# Reading a Greasy Groove: Binder Mutations Against a DUF3263 Protein

The surface covered here is a greasy groove with a charged rim. Helices supply most of it, and a loop rich in aromatic and positively charged residues runs along one side. It belongs to a DUF3263 domain-containing protein from unclassified Nocardioides. The binder is a 67-residue minibinder that lays a loop and two helices across this surface.

Target sequence: MDTQLAPGISDEQRAMLELEGTRFKFAGRKDTVIREMFGLSPAQFAQKINWLLDQPDALRWDPVLVNRLRRLRDARAAGRRGSTWPGRR

Starting binder sequence: SALFPPGRIVSMFEWLQLLKVVALGLIRQAVRQGNRRAARKHRRLYARLVREAAEQRERDAAEARRQ

Computed backbone of the complex, before any changes:
Amino acid sequence: MDTQLAPGISDEQRAMLELEGTRFKFAGRKDTVIREMFGLSPAQFAQKINWLLDQPDALRWDPVLVNRLRRLRDARAAGRRGSTWPGRR
Amino acid sequence: SALFPPGRIVSMFEWLQLLKVVALGLIRQAVRQGNRRAARKHRRLYARLVREAAEQRERDAAEARRQ
Repeated sequence: MDTQLAPGISDEQRAMLELEGTRFKFAGRKDTVIREMFGLSPAQFAQKINWLLDQPDALRWDPVLVNRLRRLRDARAAGRRGSTWPGRR
Repeated sequence: SALFPPGRIVSMFEWLQLLKVVALGLIRQAVRQGNRRAARKHRRLYARLVREAAEQRERDAAEARRQ
């Protein structure tokens, strides 16, 4: 039997989740790091995170982190339905 | 994940330490994949993060002395 207990997420995917789960107040520095480490724009990174959060393998890897990030995603979606960005008010 | 407690806002130094750990993971993946170009890139990134973290530690120490 191979050593793969189930298809796991890669070290790169784990790195993405760890980075997203860290609260750091200088958002511009985070975007720079994302491009440098993963070669992704902020929008591309967000798309990858959204996909990863729905993967059973990610939940198995770190259920506390993944459940927290899922809750944050759900809260952002709820706010977006009724939200306006600061420049419109 | 065991890097930091969930939800806590990290300091600049803690952020740089996290980035070092992330870069090490990317190096490991690149080596496992035989991707020498990616490994070199991530090793350079790691080296820069080590320097930046040391510089930040010095700034934090200087700030603490002024307070």

On the target, L19, V33, M37 and F38 offered hydrophobic surface, F24 and F26 added aromatic rings, and D11, E12 and E36 supplied negative charge. The binder met them with an opening loop (S1 to V10), a long first helix carrying M12, W15, L18, L19, V22, L26, Q29 and R32, and a second helix contributing L45 and R48.

Each step below was compared with the working design, meaning the best design so far. Treat every binding effect as a prediction: the structures and the outcomes alike were computed, not measured.

## 1. S1N + R48L

S1N + R48L was predicted to leave the binder much weaker, so the starting design stayed in place. Binder S1 had rested against target D62 at the edge of the interface, while R48, on the second helix, formed a salt bridge with target E36. With both mutations in place, the model could not settle on a reliable arrangement. Leucine carries no charge to pair with E36, which may have contributed, but the two mutations were not separated.

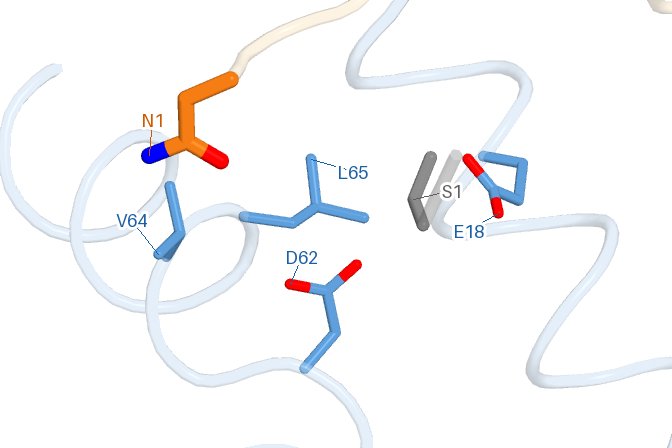
S1N at the loop edge, near target residues E18, D62, V64 and L65; the old side chain is gray, the new one orange and the target's residues blue. Each close-up shows one of several predicted models, with close polar atoms joined by dashes; the text follows the consensus of the predictions, so the two can differ.

## 2. A23T + R43K

The predicted effect of A23T + R43K on binding was favorable, and the pair was carried forward. A23, on the first helix, had only grazed target M37, and T23 did the same. R43, on the second helix, had no lasting contact with the target, and neither did K43, which kept the positive charge. The contacts do not explain the gain, nor do they show which mutation mattered.

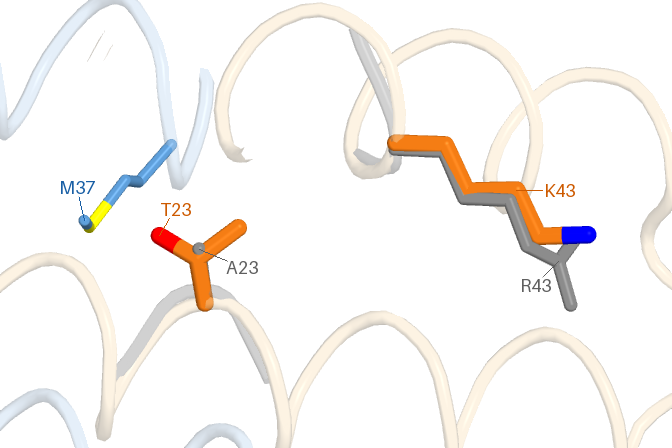
A23T and R43K, with target residue M37.

## 3. A2Y + W15Y

A2Y + W15Y in the binder: by prediction, a far poorer binder than the working design, which was kept. A2 had made light contact with target E18 and D62. W15 was far more engaged, its broad ring system lying against L19, T22, F24 and K30 of the target. The new version had no dependable placement. Tyrosine is smaller and more polar than tryptophan, so it may have filled this site less well, though A2Y could also have played a part.

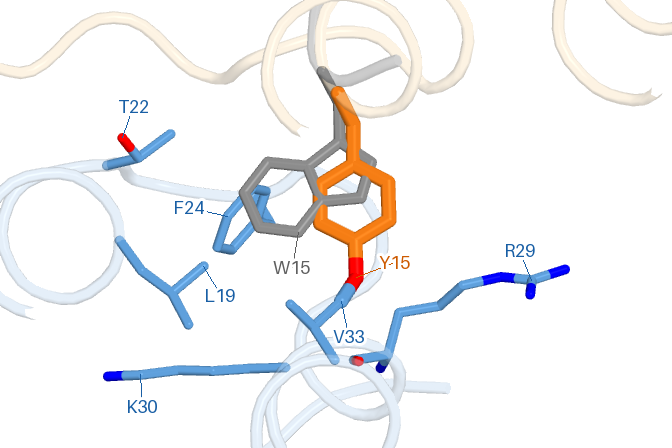
W15Y, among target residues L19, T22, F24, R29, K30 and V33.

## 4. S1N + V10S

S1N + V10S was expected to leave the binder much weaker, and it was not adopted. In the working design, the backbone of S1 hydrogen-bonded to target E18 and D62. V10 sat against target T22 and F24 while its backbone paired with that of R23. None of this could be confirmed in the variant. Serine is smaller and more polar than valine, a plausible handicap beside F24, but S1N changed at the same time.

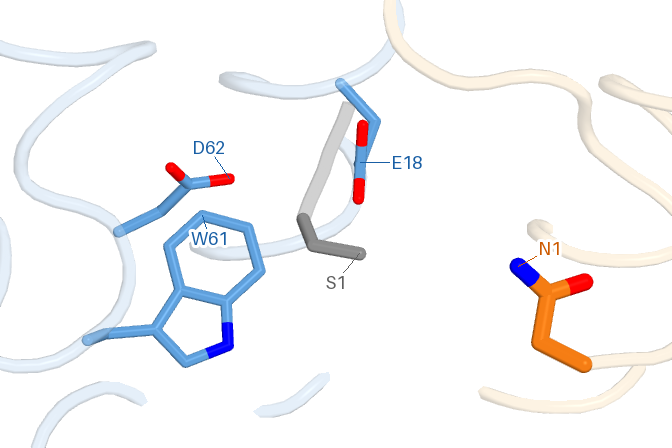
S1N, near target residues E18, W61 and D62.

## 5. I9F + S11D

The predicted effect of I9F + S11D on binding was strongly detrimental, so the working design did not change. I9, in the binder's loop, had lain against target R23, and neighboring S11 had just reached F24. The model gave no trustworthy position for either replacement. S11D put a negative charge close to an aromatic ring, which may have been unwelcome, but the contacts cannot say whether it or I9F did the damage.

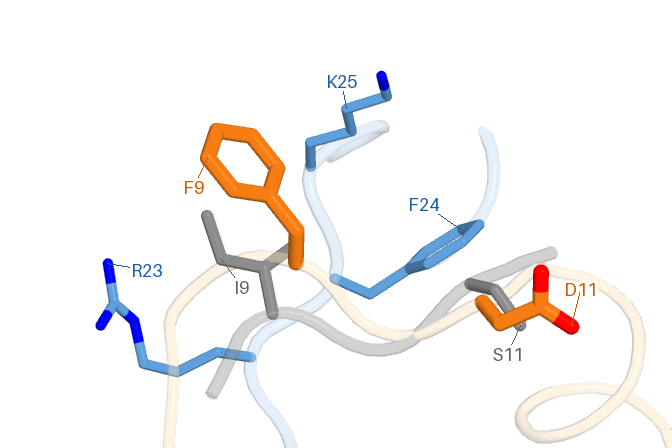
I9F and S11D, beside target residues R23, F24 and K25.

## 6. I9W + Q17E

I9W + Q17E in the binder: likely a better binder than the working design, by prediction, and it became the new one. Where I9 had met only target R23, W9 spread over R23, F24 and K25. Q17, on the first helix, had no steady contact with the target before or after becoming glutamate. Elsewhere, binder L19 gained a contact with the target's own L19. The larger aromatic surface of tryptophan may have helped, although Q17E was never tested apart from it.

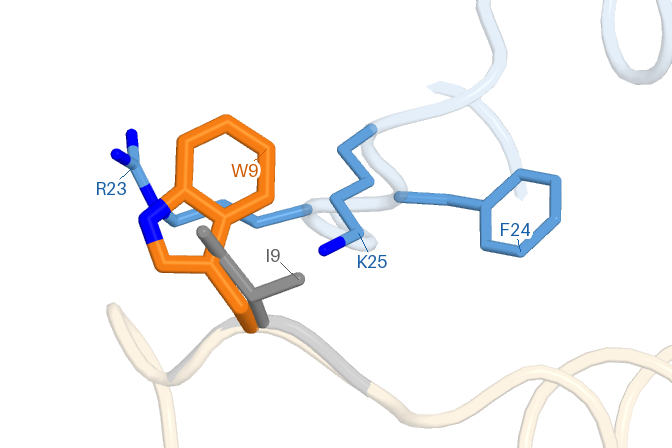
I9W, over target residues R23, F24 and K25.

## 7. G7N + W9I

G7N + W9I was predicted to leave the binder about equally good, and the working design was retained. The backbone of G7 had hydrogen-bonded to target R23; N7 instead lay against R68. I9 gave up F24 and K25 but kept R23 and reached R89, including a backbone-to-backbone hydrogen bond. Binder P5 also picked up E18, G21 and T22, while the contact between the two L19 residues disappeared. These gains may have offset the losses.

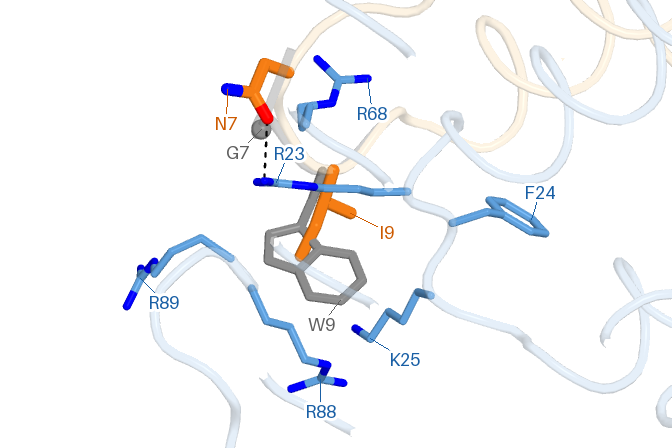
G7N and W9I, with target residues R23, F24, K25, R68, R88 and R89.

## 8. M12D + G25A

The predicted effect of M12D + G25A on binding was detrimental, and the pair was dropped. M12, at the start of the first helix, had nestled against target F24, F26 and R29. D12 kept only faint contact with all three. G25 and its alanine replacement each merely grazed D11, and the contact between binder L19 and target L19 was lost. A short, charged side chain probably suited the two phenylalanines poorly, even with R29 nearby.

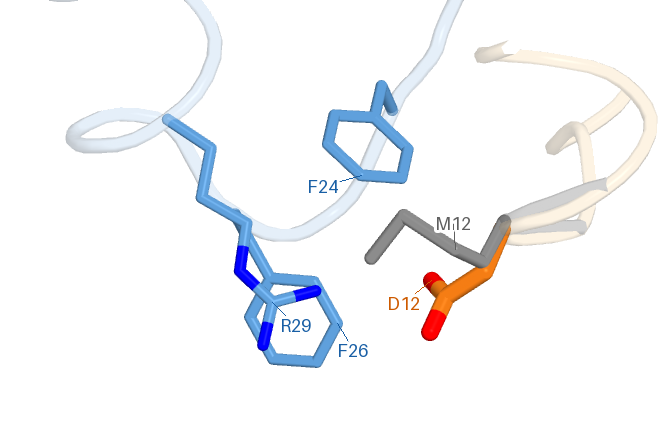
M12D, facing target residues F24, F26 and R29.

## 9. R8V + L26M

R8V + L26M in the binder: likely a much poorer binder than the working design, according to the model, and not carried forward. R8 had made slight contact with target R23. L26, on the first helix, had been wedged against E12, M37 and F38. The modelled complex lost its definition once both changed. Methionine is also hydrophobic, so polarity does not account for the drop; its different shape might, but R8V is an equally open suspect.

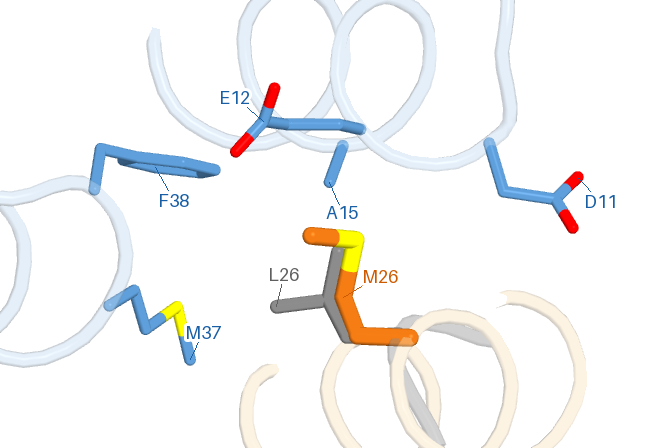
L26M, near target residues D11, E12, A15, M37 and F38.

## 10. V10D + R32K

V10D + R32K was predicted to leave the binder far weaker, and the working design stood. V10 had covered target T22 and F24 and joined R23 through a backbone-to-backbone hydrogen bond. R32, on the first helix, had held a salt bridge with D11. No secure binding arrangement emerged for the variant. Aspartate brings charge to a spot where valine had offered a hydrophobic face, a likely liability; lysine kept the positive charge at 32, but its own effect remained unknown.

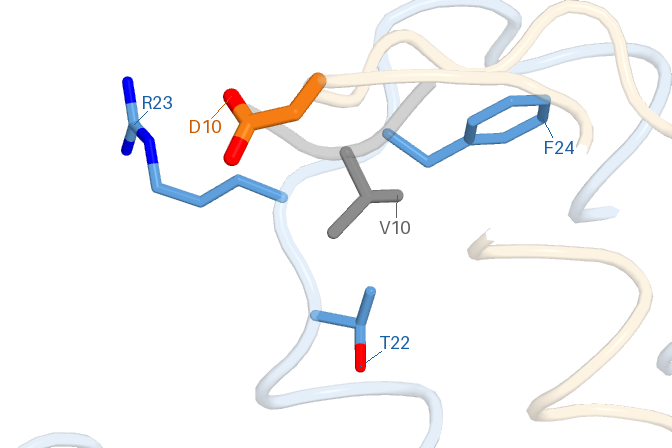
V10D, at target residues T22, R23 and F24.

## 11. L19F + V22I

The predicted effect of L19F + V22I on binding was severely detrimental, so neither mutation was kept. Binder L19 had touched target L19, V33 and M37, and V22, also on the first helix, had pressed against A15 and M37. Both replacements were hydrophobic, yet the model lost confidence in how the binder sat. Both were also larger, so crowding in a close-fitting groove is a reasonable inference.

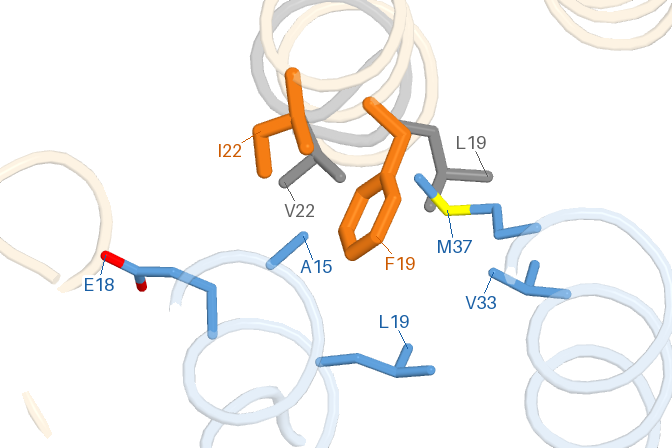
L19F and V22I, among target residues A15, E18, L19, V33 and M37.

## 12. L18E + V22M

L18E + V22M in the binder: a far poorer binder than the working design, by prediction, and it was set aside. L18, on the first helix, had rested on target L19 and T22, and V22 on A15 and M37. Neither set of contacts could be traced reliably afterward. Glutamate placed a negative charge where leucine had met L19, which may have been costly, but the bulkier M22 arrived with it.

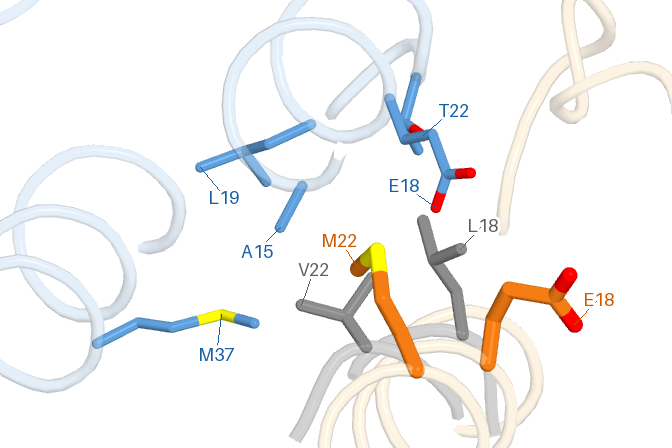
L18E and V22M, near target residues A15, E18, L19, T22 and M37.

## 13. Q29V + R32T

Q29V + R32T was expected to leave the binder much weaker, and the working design continued unchanged. Q29's side chain had hydrogen-bonded to the backbone of target D11 and E12, while R32 had paired its charge with that of D11. The variant could not be positioned with any certainty. Valine's side chain cannot hydrogen-bond and threonine has no charge, so the pair probably gave up both kinds of polar anchor at this end of the helix.

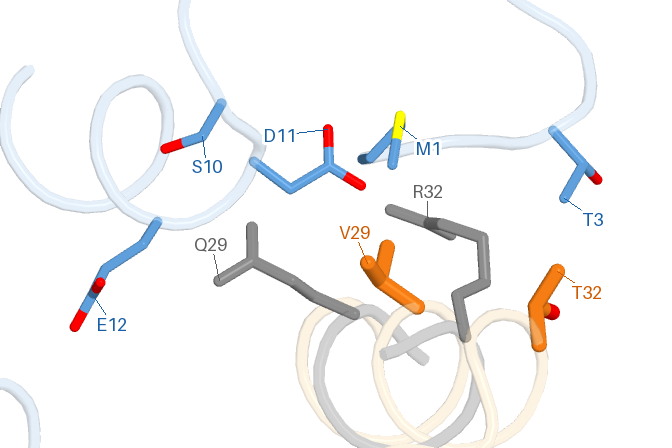
Q29V and R32T, with target residues M1, T3, S10, D11 and E12.

## 14. R8L + L18M

The predicted effect of R8L + L18M on binding was heavily detrimental, and the pair was not adopted. R8 had made only passing contact with target R23; L18 had sat on L19 and T22. The model offered no convincing arrangement for the new side chains. Since methionine remained hydrophobic, the old contacts give no clear reason for so large a drop, and the two mutations cannot be told apart.

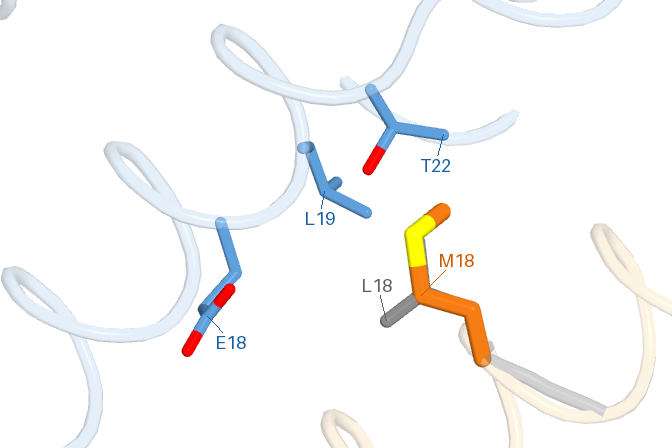
L18M, beside target residues E18, L19 and T22.

## 15. L3M + W9Y

L3M + W9Y in the binder: likely on par with the working design, by prediction, which was therefore kept. L3, in the opening loop, had lightly touched target E18, and M3 had no steady contact. Y9 still lay across R23, F24 and K25, as W9 had, and added a hydrogen bond to R23. That bond may have made up for tyrosine's smaller ring.

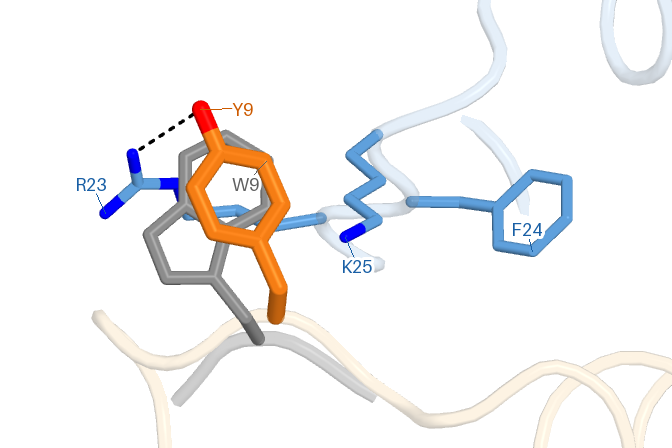
W9Y, over target residues R23, F24 and K25.

## 16. P6Q + V10G

P6Q + V10G was predicted to leave the binder far weaker, and it was rejected. P6, in the loop, had leaned on target R68. V10 had covered T22 and F24 and shared a backbone-to-backbone hydrogen bond with R23. The variant's placement was too uncertain to read. Glycine has no side chain with which to cover F24, a probable loss, though P6Q may have contributed.

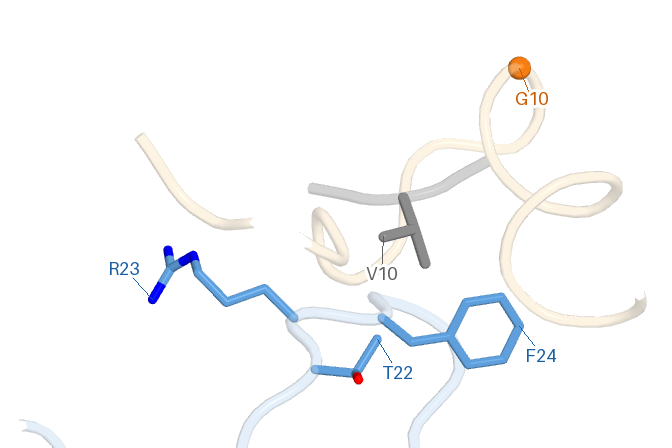
V10G, at target residues T22, R23 and F24.

## The design that came through

The overall best was the design from step 6, carrying I9W, Q17E, A23T and R43K. It was predicted to be a far better binder than the starting design, with a confidently modelled interface.

Final binder sequence: SALFPPGRWVSMFEWLELLKVVTLGLIRQAVRQGNRRAARKHKRLYARLVREAAEQRERDAAEARRQ

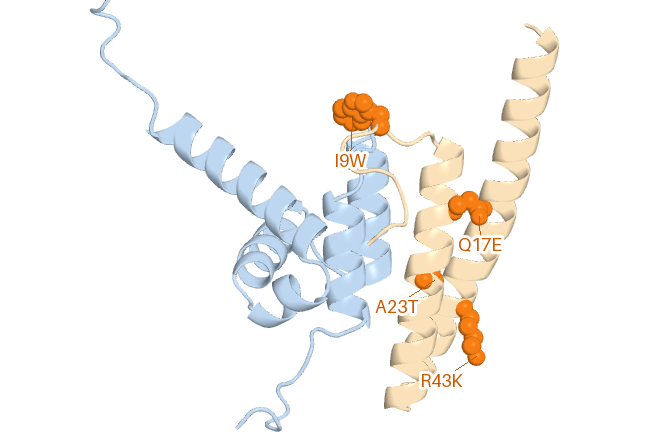
The whole final complex, target in pale blue and binder in pale orange, with the side chains that differ from the start shown as orange spheres.

## What this target wants from a binder

The predictions favor a hydrophobic first helix fitted closely to the groove. M12, W15, L18, L19, V22 and L26 carry that face, meeting the target's L19, F24, F26, V33, M37 and F38. Charge looks risky here: M12D and L18E both appeared in losing pairs. So did the uncharged swaps W15Y, L18M, L19F, V22I, V22M and L26M, which suggests that shape matters as well as greasiness, though none was tested alone.

In the loop, V10 is best left as a small hydrophobic residue. Serine, aspartate and glycine there all came with large predicted losses, each time alongside another mutation. Position 9 is more forgiving. Tryptophan arrived with a gain, and isoleucine and tyrosine held level in their pairs; phenylalanine failed only in company with S11D, so it remains unsettled.

At the rim, the predictions favor keeping Q29 to hydrogen-bond with the backbone of D11 and E12, R32 to face D11, and R48 to face E36. Changes at S1, P6 and R8 also appeared only in losing pairs, so they call for caution rather than a firm rule. Finally, A23T, R43K and Q17E came along with gains that their contacts do not explain. They are worth keeping in this design, but not worth turning into a principle.